Engineer: A proline sits at the start of a helix on the target, a gluconokinase from Planctobacterium marinum, and a 72-residue minibinder is modelled against it. Here are the sequences.

Target: MKRLYVVMGVSGCGKSTLGQLLAQRLTAPFLDADDYHSEAAKALMRKGIGLNDVMRAPWFDRLEQAIKSQPESSIVLACSALSKNHRQRIRAMASEVRFLLLEVAPDLLSSRLENRQQHFANTSLLKSQLSTFEYPENENDVLPFDGAGESAILIEHVIDTLERHNVCC

Starting binder: SKKMEERKKELEKLYEEVDEYLKQLEESYDKETKKELLKTFREIMSIMRKMGATFKDWRRGYKILAEILEFQ

Predicted starting complex, target first:
């Protein structure tokens, strides 16, 4: 029986940071879904170009194979998982899946636009992600968290919440 | 309470302002109108926090932000 903890949210919300902390606390391996993209796909994303479903299909297959090859019973994955279709595909990868949604408040996202370090590429990618984002209404396996806080405080809140829902140990 | 009802009325007015700014921008882009839209959007989020908004309440905010990003 394999349990998958998926840290999800828009790019830059802190998925990798929280995911690594959670993996340490659970004594579980950490996987970053972005590591399983082809170099061609990574180049497009660096240009702010979103991937289509044809490009995502082999990426999901590589990710699933990596997850199933892990000997550990629990695995932490960082993955945007913004569409219902993507979340449904991820649910097929393990016996039990829990999504941990890092929510970044809309006004924080707007203030990041005023910091003009990464121009049209970042704006185009964020617009694509917000347009793709299907908020997980009536999805019982999704737990939301405020992604704006400090990681050290957030990880304790995540652990406490997982314990209350009997999805930890 | 009475403060909660006053905030709901204020939110309704501010959402109407957002809709008007978006209409103006759709007709003709104006940098100052976009700045005012962003300011009004932030005011909405501030009031929602005072009302105890949860992550479920952010859906409309994400939709508005996506519309704002149309105007670059």

How should I read the mutants?

Analyst: Every structure and outcome here is computed, with no measurement behind it. That proline is Pro106. All the target residues we discuss are numbered above 100, and lower numbers belong to the binder, which meets the target with its second and third helices. Each mutant is built on the best design so far, the incumbent, and compared with it.

Engineer: What does L65N do in the third helix?

Analyst: It is predicted to be deleterious. Leu65 rests against Leu109, Ser110 and Leu130, whereas the asparagine mutant cannot be placed with confidence. A polar amide probably suits this largely hydrophobic patch poorly.

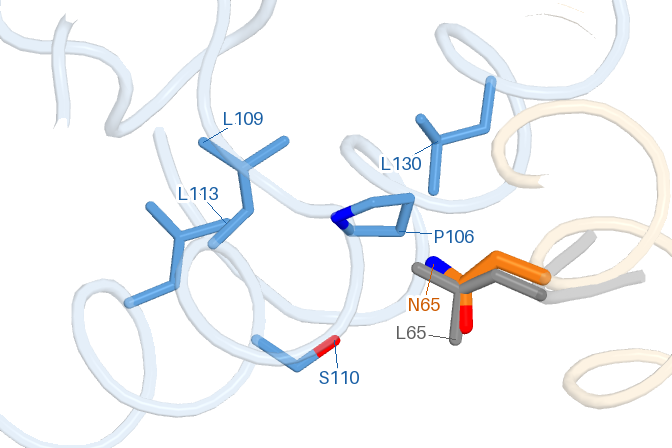
L65N beside target Leu109, Ser110 and Leu130, with the old side chain gray, the new one orange and target residues blue. These views use one predicted model apiece and draw its polar contacts as dashes; the discussion ignores those that don't recur across predictions.

Engineer: And F41Y, in the second helix?

Analyst: The prediction is deleterious. Phe41 lies against Pro106 and Asp107, and with tyrosine the binding mode becomes uncertain. The added hydroxyl may lack room or a partner.

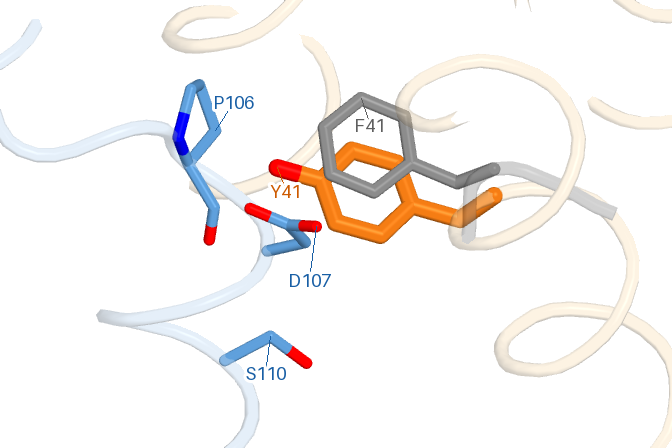
F41Y with target Pro106, Asp107 and Ser110.

Engineer: What about R49P, further along that helix?

Analyst: That is predicted to be deleterious too. Arg49 forms a salt bridge with Asp107. Proline removes the charge and may distort the helix, and no reliable arrangement emerges.

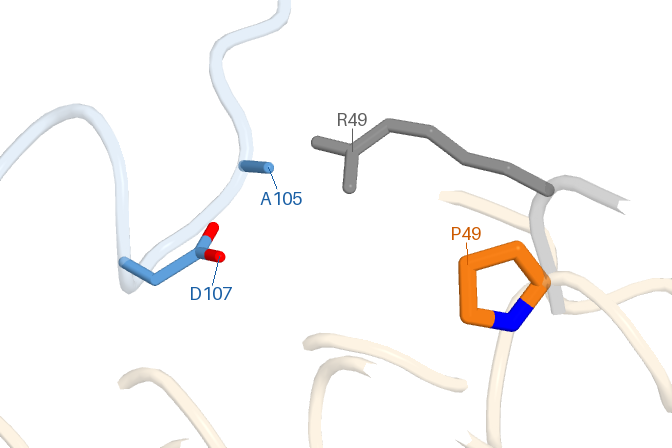
R49P near target Ala105 and Asp107.

Engineer: How does R59M fare together with Q72M?

Analyst: The pair is predicted to be strongly beneficial and becomes the incumbent. In the third helix, Arg59 touches Tyr135 and pairs with Glu137. Met59 instead lies against Phe133 and Tyr135, rings that suit a flexible nonpolar chain. Lys56 takes over the salt bridge and meets Tyr135, while Phe55 reaches Leu101. The terminal residue 72 only grazes the target before and after. This mutant alone cannot divide the credit.

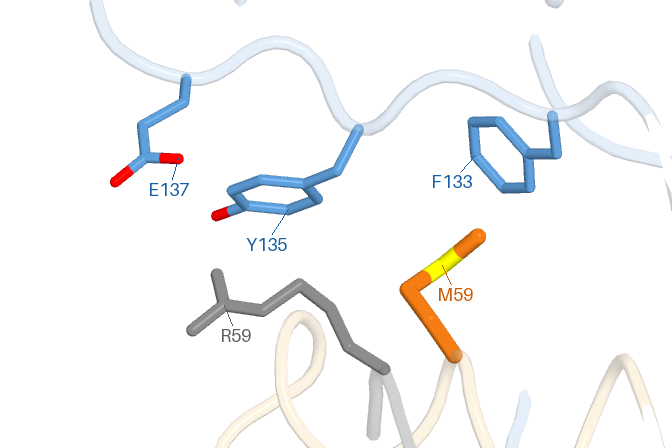
R59M with target Phe133, Tyr135 and Glu137.

Engineer: Then F55P, near the start of the third helix?

Analyst: It is predicted to be beneficial, so Pro55 is carried forward. Phe55 touches Leu101, Glu103, Phe133 and Tyr135, while proline keeps only Glu103. However, Trp58 now reaches Glu103, and Ala66 gains a backbone hydrogen bond to Lys127. Proline is often comfortable in a helix's first turn, and it may let this helix settle better.

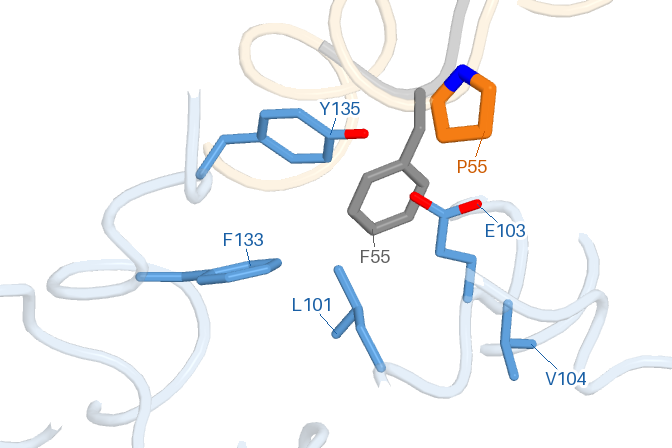
F55P with target Leu101, Glu103, Phe133 and Tyr135.

Engineer: What of G61D with L69Y, both in that helix?

Analyst: Together they are predicted to be deleterious. Asp61 presses on Pro106, which glycine only brushes, and Tyr69 keeps Thr123 and Lys127 but trades Leu126 for Leu113. Phe41 loses Asp107, Trp58 loses Glu103, and the Ala66 hydrogen bond goes. Either larger side chain could be shifting the binder.

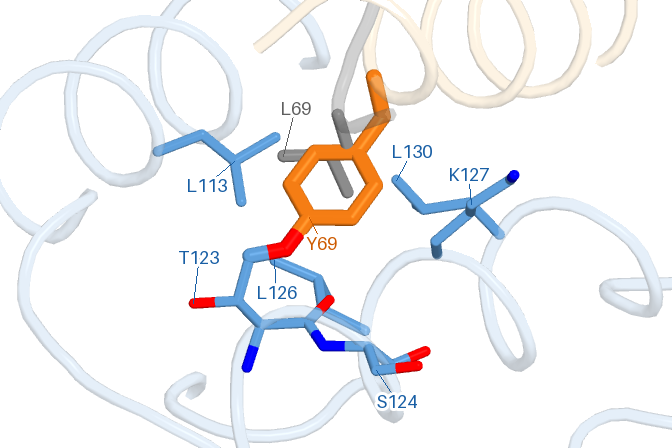
L69Y with target Leu113, Thr123, Leu126 and Lys127.

Engineer: How about R42H, in the second helix?

Analyst: The predicted effect is neutral, and the incumbent stays. Arginine's salt bridge with Glu114 gives way to histidine lying against Asp107, and the Ala66 hydrogen bond is lost. That salt bridge seems replaceable.

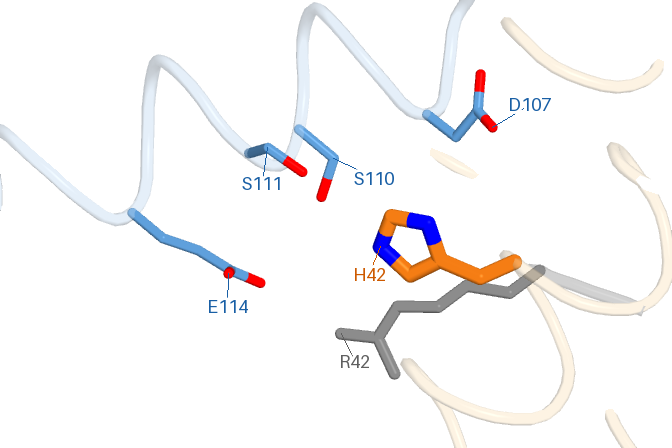
R42H with target Asp107 and Glu114.

Engineer: And M45G combined with P55F?

Analyst: This mutant is predicted to be neutral and is not kept. Met45, in the second helix, covers Pro106 and Asp107, whereas glycine scarcely reaches Asp107. Phe55 recovers its earlier contacts, Leu38 meets Glu114, and Phe41 meets Ser110. Gains may offset losses, so we cannot conclude that Met45 is dispensable.

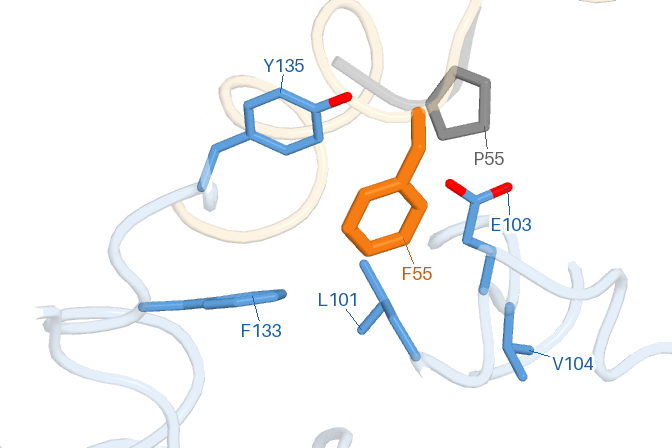
P55F with target Leu101, Glu103, Phe133 and Tyr135.

Engineer: What happens with R42K and R49M?

Analyst: They are predicted to be strongly deleterious. Lys42 touches Asp107 instead of pairing with Glu114, and Met49 makes no lasting contact, so both arginine salt bridges disappear. Pro55 also slides from Glu103 to Tyr135, which Lys56 stops packing against. Since histidine is tolerated at 42, I suspect position 49, though the pair does not isolate it.

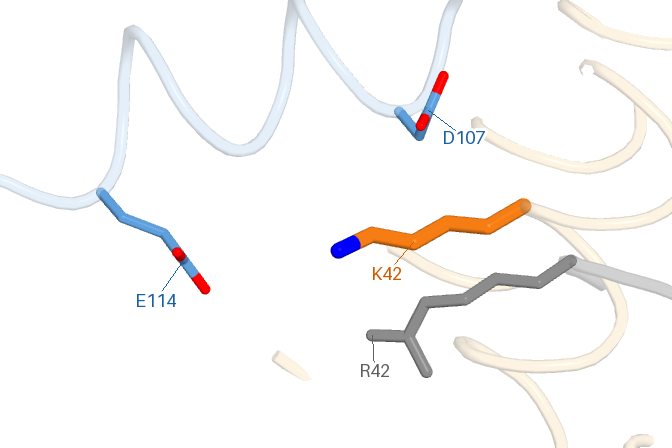
R42K with target Asp107 and Glu114.

Engineer: Take R42P with L69F.

Analyst: Strongly deleterious is the prediction. Pro42 gives up Glu114, finds no replacement and may kink the second helix. Phe69 keeps Leu126 and gains Leu113, but leaves Thr123 and Lys127. Either substitution could be responsible.

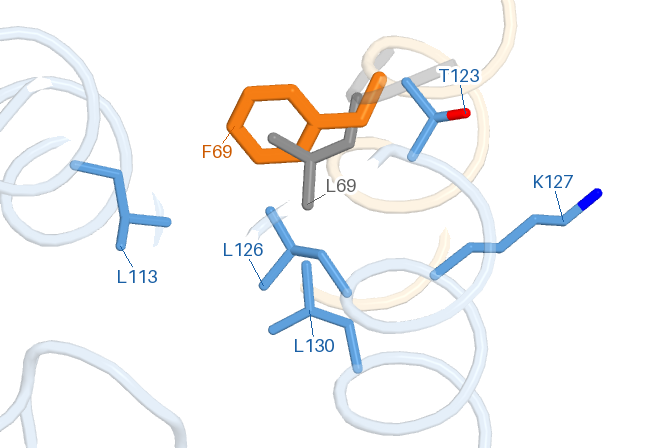
L69F with target Leu113, Thr123, Leu126 and Lys127.

Engineer: What does E70L do, late in the third helix?

Analyst: It is predicted to be neutral, so Glu70 remains. Leucine still lies along Lys127 but cannot form glutamate's salt bridge, and Ala66 loses touch with Leu130. This peripheral charge pair appears to contribute little.

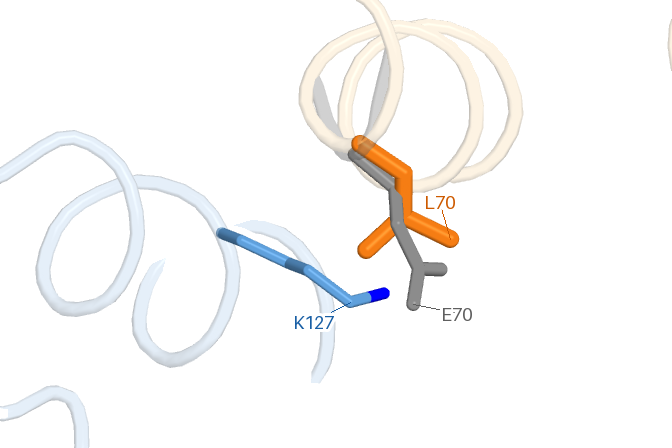
E70L beside target Lys127.

Engineer: And R49S alone?

Analyst: That substitution is predicted to be strongly deleterious. Serine is short and uncharged, and it loses Asp107 without finding another partner. Pro55 again slides to Tyr135, and the Ala66 hydrogen bond breaks. Proline, methionine and serine at 49 all appear in poorer mutants, suggesting that the arginine's salt bridge helps position the whole binder.

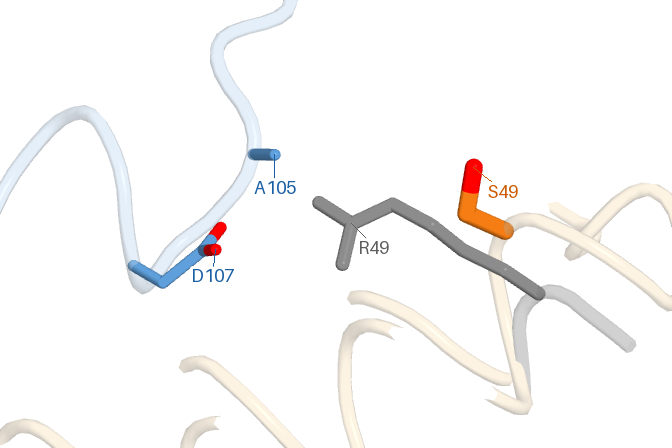
R49S near target Ala105 and Asp107.

Engineer: What about the reversion M59R?

Analyst: A strongly deleterious effect is predicted. Methionine's packing on Phe133 and Tyr135 gives way to a complex too uncertain to interpret. Met72 is still present, so this supports Met59 as an important part of the earlier gain.

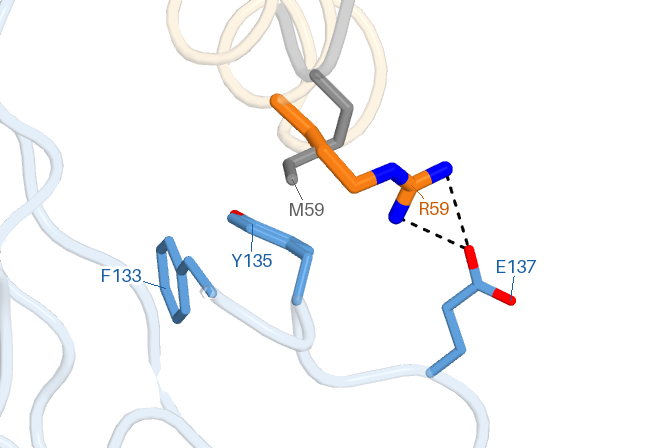
M59R with target Phe133, Tyr135 and Glu137.

Engineer: How does L65Y compare?

Analyst: It is predicted to be strongly deleterious. Leu65 now nestles among Pro106, Leu109, Ser110 and Leu130, and tyrosine leaves no dependable placement. Considering asparagine as well, this spot seems to need both leucine's moderate size and its nonpolar character.

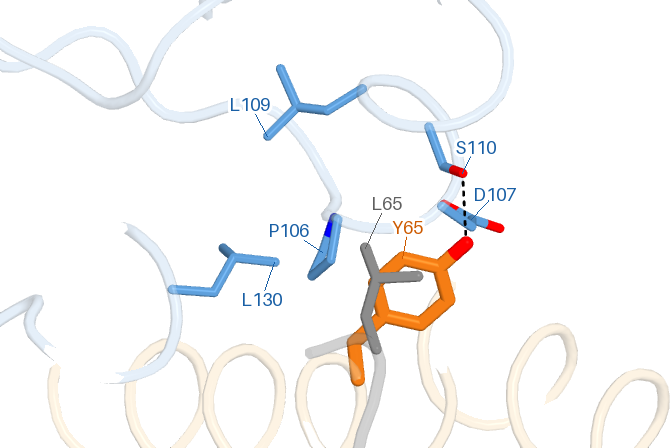
L65Y with target Pro106, Leu109, Ser110 and Leu130.

Engineer: And P55L with L69Y?

Analyst: The combination is predicted to be strongly deleterious. Pro55 on Glu103 and Leu69 on Thr123, Leu126 and Lys127 hold opposite ends of the third helix, and the mutant's docking is unresolved. Every mutant with a ring at 69 fares worse, but each also carries a second substitution.

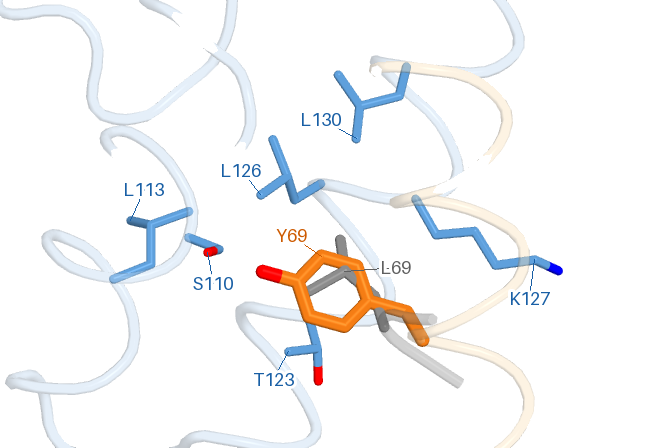
L69Y with target Thr123, Leu126, Lys127 and Leu130.

Engineer: What of K56L with Y62I, both in the third helix?

Analyst: These are predicted to be strongly deleterious. Lys56 pairs with Glu137, while Tyr62 hydrogen-bonds to the Val104 backbone and contacts Pro106, Leu109, Leu130 and Phe133. The new side chains can make neither polar interaction, and the model finds no convincing fit. Their separate costs are unknown.

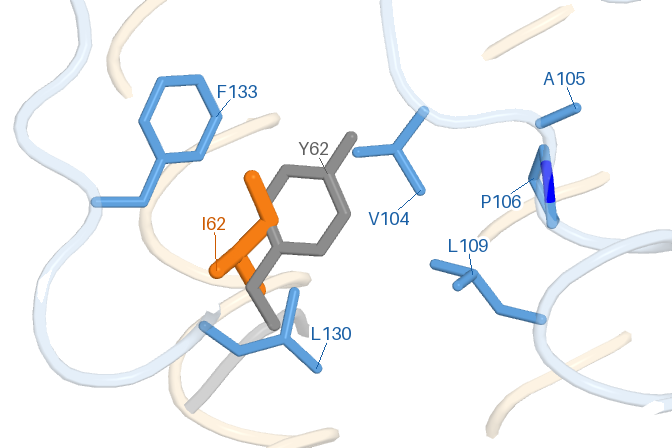
Y62I with target Val104, Pro106, Leu109, Leu130 and Phe133.

Engineer: What if R42H comes with R7L?

Analyst: This pair is predicted to be beneficial and becomes the incumbent. His42 replaces arginine's salt bridge with a hydrogen bond to Glu114 and packs against Asp107, while Phe41 gains Ser110. Position 7, in the first helix, makes no steady target contact with either side chain. Because R42H alone is neutral, Leu7 may help indirectly through the binder's fold, but its contacts offer no explanation.

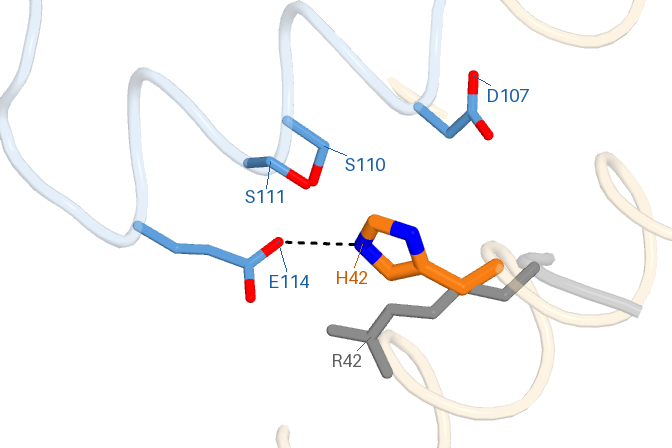
R42H with target Asp107, Ser110 and Glu114.

Engineer: And H42N with W58L?

Analyst: They are predicted to be strongly deleterious. Asn42 loses both Asp107 and Glu114. In the third helix, Trp58 spans Glu103 through Pro106, whereas leucine retains only those two and misses Val104 and Ala105. Phe41 leaves Ser110, and Pro55 shifts to Tyr135. Both smaller side chains give up contact, so the blame cannot be assigned.

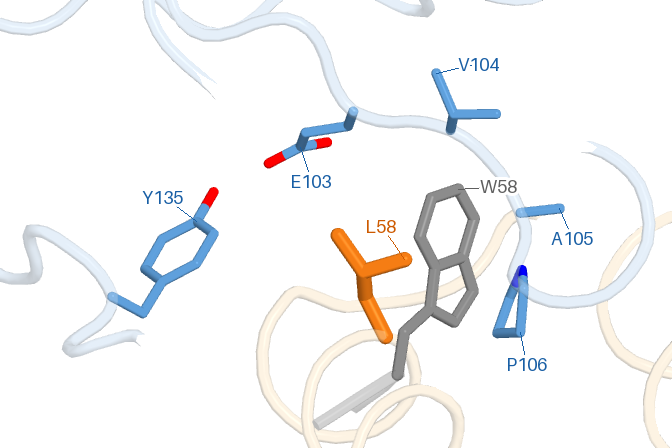
W58L with target Glu103, Val104, Ala105 and Pro106.

Engineer: Which design comes out best overall?

Analyst: The one carrying R7L, R42H, F55P, R59M and Q72M. It is predicted to bind far better than the start, with a confidently modelled interface.

Final binder: SKKMEELKKELEKLYEEVDEYLKQLEESYDKETKKELLKTFHEIMSIMRKMGATPKDWMRGYKILAEILEFM

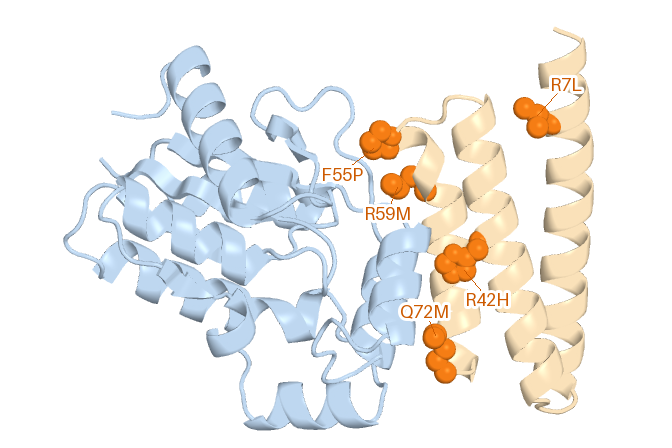
The final complex, with the target pale blue, the binder pale orange and side chains that differ from the start as orange spheres.

Engineer: So what does this target want from a binder?

Analyst: The predictions favor a close-fitting hydrophobic center around target Pro106, Leu109 and Leu130, supplied by binder Phe41 and Leu65. They also favor Arg49 opposite Asp107, and methionine over arginine at 59 against Phe133 and Tyr135. Proline is preferred at 55 despite touching less. Trp58, Tyr62 with its backbone hydrogen bond, Lys56 opposite Glu137 and Leu69 look worth keeping, though that evidence comes from paired substitutions.

Salt bridges are not equally valuable in these models: Glu70 can give way to leucine, and histidine serves at 42, best alongside Leu7. The predictions argue against polar or bulky side chains at 65, a hydroxyl on Phe41 and loss of the charge at 49, and more tentatively against rings at 69 and proline within the second helix.